The target is a cold-shock protein from Actinomycetes: MPTGRVKWYDVEKGFGFLSQDEGEDVYVRSSALPKGVEALKPGQRVEFGMAAGRRGPQALSLKLLEPPPSVRGGQARKEPAAHPRQAPDDLHGMIEDMITLLEAKVQPDLRRGKYPDRKTAQRIAEVVRGVARELDQ

The starting binder is an antibody Fv: VH: QVQLVQSGAEVKKPGSSVKVSCKASGYTFTDYAMSWVRQAPGQGLEWIGGIRPDTGSTNYNAKFQGRVTITVDKSTTTAYMELSSLRSEDTAVYFCARGYSKYKSDNELVWGQGTTVTVSS VL: DIQMTQSPSSLSASVGDRVTITCKASQSVFFLVAWYQQKPGKAPKFLIYAALLSASGVPDRFSGSGSGTDFTLTISSLQPEDFATYFCQQYRNGRWTFGQGTKLEIK

The site is a largely helical surface where hydrophobic Met94, Met98, Leu101 and Val127 lie alongside acidic Asp89, Glu96, Asp97 and Glu134. Antibody residues carry the prefix H: (heavy) or L: (light) and are numbered sequentially along each chain; unprefixed residues are the target's. All structures and binding outcomes here are computed predictions, not assay results. Each mutant is built on and compared with the template, the best design so far.

Changing L:leucine 32 to methionine is predicted to diminish binding. In the template, this CDR-L1 leucine rests against Met94. The mutant has no reliable modelled pose, so we can only infer that a longer, more flexible side chain fits less well.

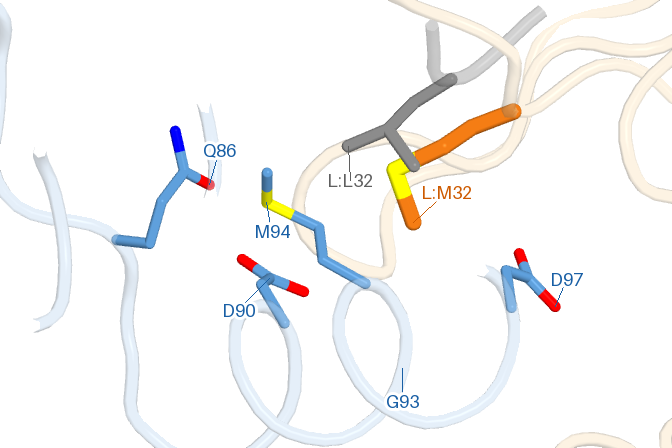
L:leucine 32 to methionine is shown near Met94 and Asp97, with the old side chain gray, the new one orange and target residues blue. Dashes in these pictures mark polar contacts in a single prediction; only those that persist from model to model count as bonds in the text.

The next mutant pairs H:lysine 102 to arginine with H:serine 105 to histidine, and predicted binding is about the same. In CDR-H3, H:Arg102 keeps the backbone hydrogen bond to His92 and adds a salt bridge to Asp89, while H:His105 loses the serine's marginal contact with Glu96. The effects may be small or may cancel, and neither change is kept.

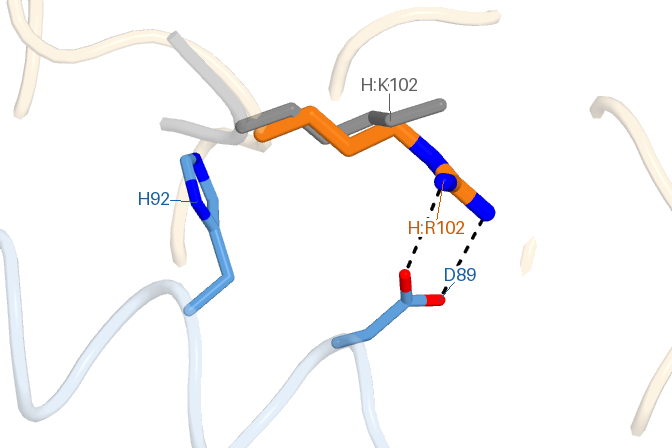
H:lysine 102 to arginine is shown with Asp89 and His92.

Together, H:serine 105 to tyrosine and L:tyrosine 91 to tryptophan are predicted to diminish binding. The serine grazes Glu96, and L:Tyr91 in CDR-L3 hydrogen-bonds to Asp97. Removing that tyrosine's hydroxyl or adding bulk at either position could be responsible, but the mutant cannot be placed with confidence.

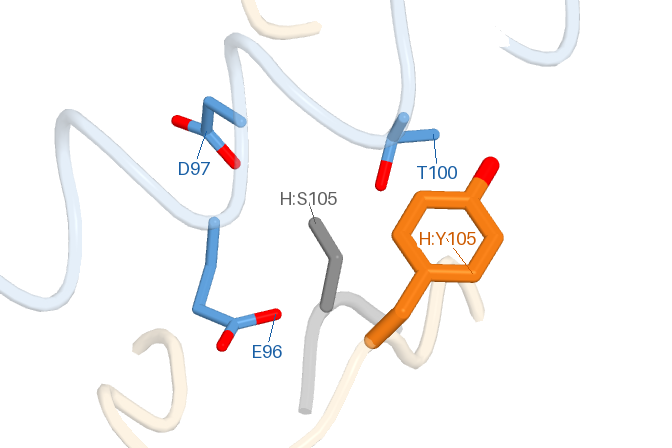
H:serine 105 to tyrosine is laid onto the template's pose near Glu96, Asp97 and Thr100.

Predicted binding diminishes with L:phenylalanine 31 to methionine. The CDR-L1 ring nestles among Met94, Asp97, Met98, Leu101, Val127 and Val131. The mutant's pose is uncertain, but a flexible methionine probably cannot fill this mostly hydrophobic patch as a broad, rigid ring does.

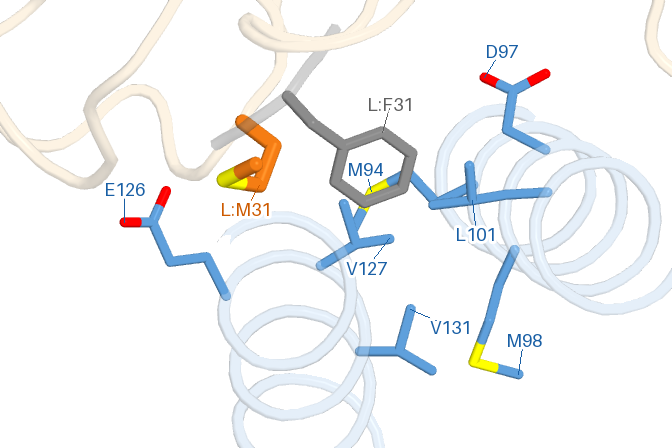
L:phenylalanine 31 to methionine is shown among Met94, Met98, Leu101 and Val127.

Changing L:phenylalanine 30 to isoleucine is predicted to boost binding. The phenylalanine lies against Met94 and Glu134, whereas the isoleucine meets Gly130 and Glu134. Elsewhere, L:Arg92 gains a salt bridge to Glu134, and L:Ala50 loses contact with Leu101. A compact side chain may sit better against the helix at Gly130 and leave room for that bridge. This mutant becomes the template.

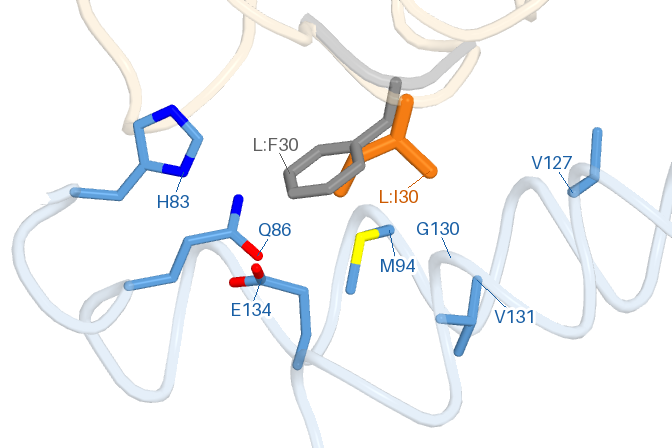
L:phenylalanine 30 to isoleucine is shown with Met94, Gly130 and Glu134.

Combining L:phenylalanine 31 to valine with L:arginine 92 to serine is predicted to diminish binding greatly. Valine is probably too small to replace the ring's hydrophobic packing, and serine cannot reproduce the arginine's salt bridge to Glu134. No dependable pose emerges, and this pair alone cannot show which loss matters more.

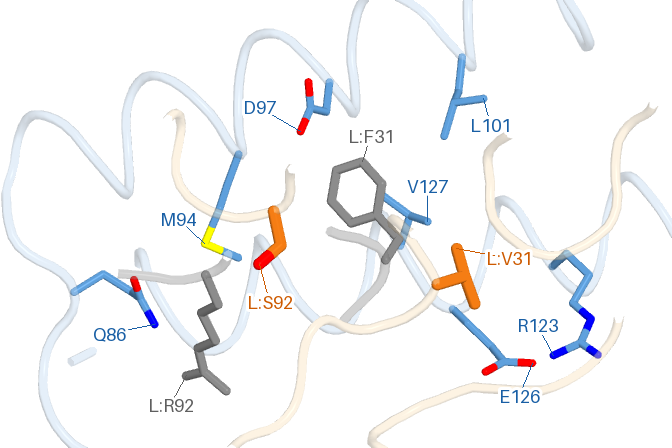
L:phenylalanine 31 to valine and L:arginine 92 to serine are shown with Gln86, Met94, Leu101 and Val127.

With L:arginine 92 to asparagine, predicted binding holds steady, and the template stands. Contact with His83 and the bridge to Glu134 give way to a hydrogen bond with Gln86. L:Asn93 also gains a backbone hydrogen bond to Gln86, and L:Ile30 reaches Met94. The arginine thus seems replaceable, which points toward the missing ring as the previous mutant's larger problem, although serine may not compensate as asparagine does.

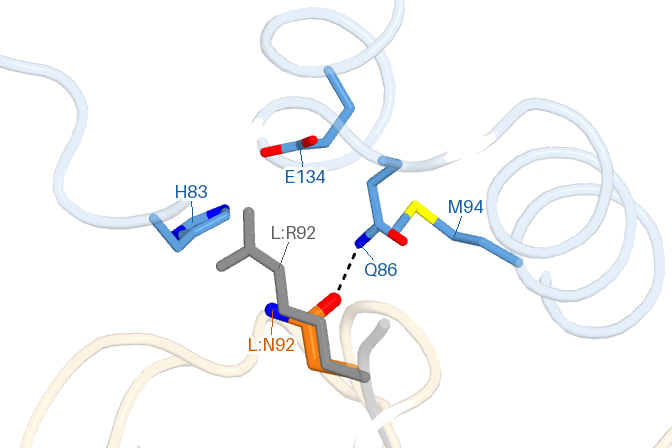
L:arginine 92 to asparagine is shown with His83, Gln86 and Glu134.

A mutant carrying L:tyrosine 49 to glycine and L:leucine 53 to tyrosine is predicted to bind about as well as the template. Glycine gives up the framework tyrosine's faint contacts with Asp97 and Thr100, while the new CDR-L2 tyrosine keeps the leucine's contact with Thr100 and trades Leu101 for Ala104. As the pose shifts, L:Ala50 regains Leu101, but H:Tyr100 loses Asp97 and L:Phe31 loses Met98. Gains and losses appear to balance, and the pair is set aside.

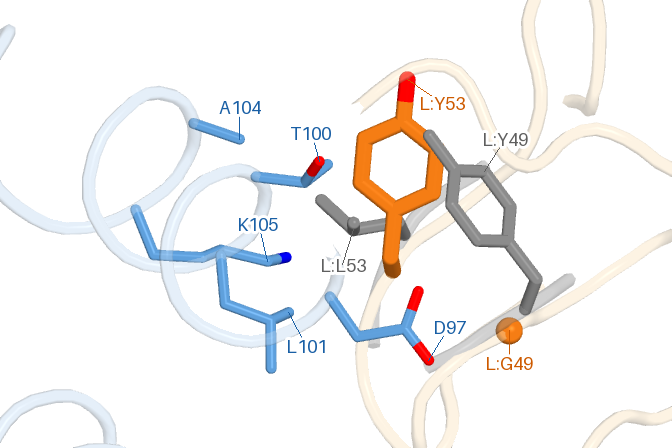
L:tyrosine 49 to glycine and L:leucine 53 to tyrosine are shown with Asp97, Thr100, Leu101 and Ala104.

Changing H:tyrosine 100 to proline makes little difference to predicted binding. The CDR-H3 tyrosine touches Asp97 and hydrogen-bonds to it, whereas proline makes no lasting contact. The tyrosine stays, but it seems to contribute less than its contacts suggest.

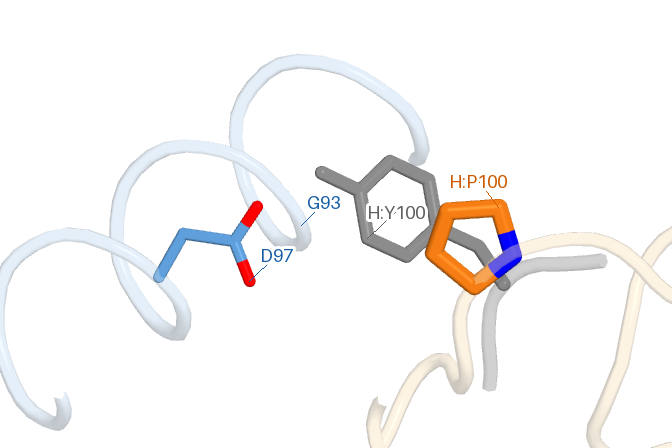
H:tyrosine 100 to proline is shown with Gly93 and Asp97.

Predicted binding is essentially unchanged by L:serine 28 to glutamine. Neither side chain engages the target consistently from this CDR-L1 position. Elsewhere, H:Asn107 gains a hydrogen bond to Asp97 as H:Tyr100 loses its packing there. The serine is retained.

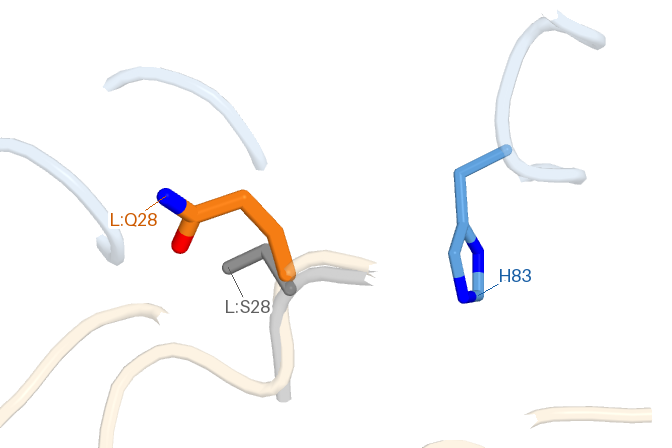
L:serine 28 to glutamine is shown with His83.

Changing H:tyrosine 103 to leucine is predicted to be neutral. This CDR-H3 tyrosine has no stable partner on the target, and the leucine only brushes His92. The pose shifts and L:Arg92 parts from His83, apparently at little cost. The template stays as it is.

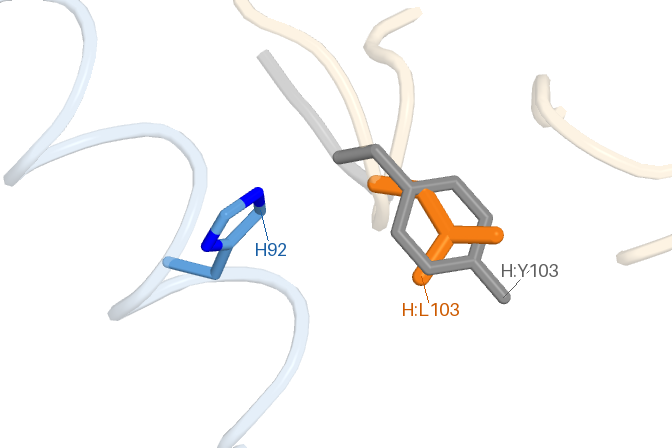
H:tyrosine 103 to leucine is shown near His92, with the template laid onto the new pose.

Together, H:serine 105 to arginine and L:leucine 52 to methionine are predicted to boost binding. Where the serine only touches Glu96, the arginine lies along Glu96 and Ile99 and forms salt bridges with Glu96 and Glu103. In CDR-L2, methionine keeps the leucine's contact with Leu101 and also reaches Arg123. Arginine's length and positive charge plausibly suit this acidic stretch, but neither change is tested alone, so the gain belongs to the pair. Both enter the template.

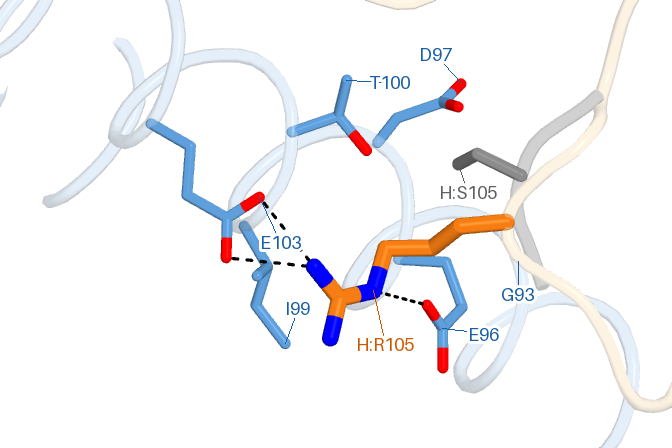
H:serine 105 to arginine is shown with Glu96, Ile99 and Glu103.

Changing H:asparagine 107 to leucine leaves predicted binding about level. Although the pose moves, neither residue keeps contact with the target from this CDR-H3 position, and the change is not carried forward.

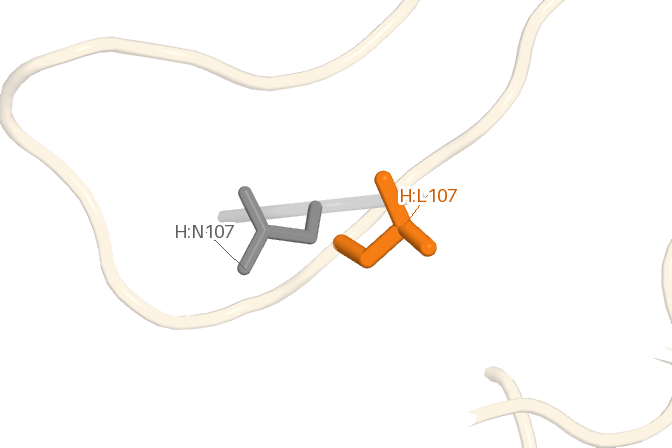
H:asparagine 107 to leucine is shown with the template laid onto the new pose and no target residue close enough to draw.

Changing H:tyrosine 100 to arginine is predicted to boost binding. The tyrosine's hydrogen bond and packing with Asp97 are replaced by a salt bridge, and the arginine also rests on Gly93 and hydrogen-bonds to its backbone. Since proline is neutral here in an earlier template, the gain probably comes from what arginine adds rather than from removing the ring. The change is kept.

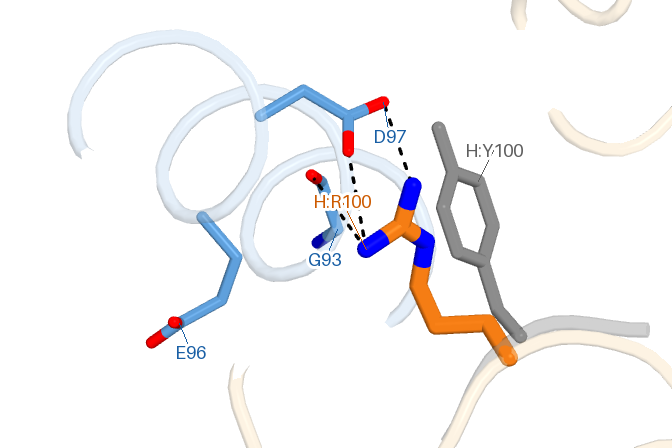
H:tyrosine 100 to arginine is shown with Gly93, Glu96 and Asp97.

The best design carries L:Ile30, L:Met52, H:Arg100 and H:Arg105, has a confidently modelled interface, and is predicted to bind far better than the start: VH: QVQLVQSGAEVKKPGSSVKVSCKASGYTFTDYAMSWVRQAPGQGLEWIGGIRPDTGSTNYNAKFQGRVTITVDKSTTTAYMELSSLRSEDTAVYFCARGRSKYKRDNELVWGQGTTVTVSS VL: DIQMTQSPSSLSASVGDRVTITCKASQSVIFLVAWYQQKPGKAPKFLIYAAMLSASGVPDRFSGSGSGTDFTLTISSLQPEDFATYFCQQYRNGRWTFGQGTKLEIK

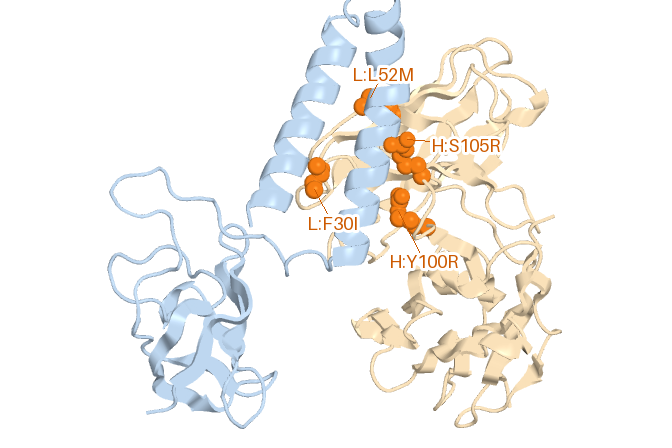
The whole final complex is shown with the target pale blue, the binder pale orange and side chains that differ from the start as orange spheres.

Against this target, the predictions favor hydrophobic packing from the light chain and positive charge from the heavy chain. The light chain is best served by an aromatic L:Phe31 in the patch around Met94, Leu101 and Val127, flanked by a compact L:Ile30 against Gly130 and by L:Leu32 against Met94. On the heavy chain, long cationic side chains meet the target's acids: H:Arg100 at Asp97 and H:Arg105 at Glu96, the latter supported only together with L:Met52 against Leu101 and Arg123. The model also retains the untested salt bridge from H:Arg52 to Asp89 and the hydrogen bond from L:Tyr91 to Asp97.

The predictions argue against giving up the ring of L:Phe31, replacing L:Leu32 with methionine, or combining H:Tyr105 with L:Trp91. They show little benefit from the changes tried at positions that scarcely reach the target, or from those that merely exchange one contact for another.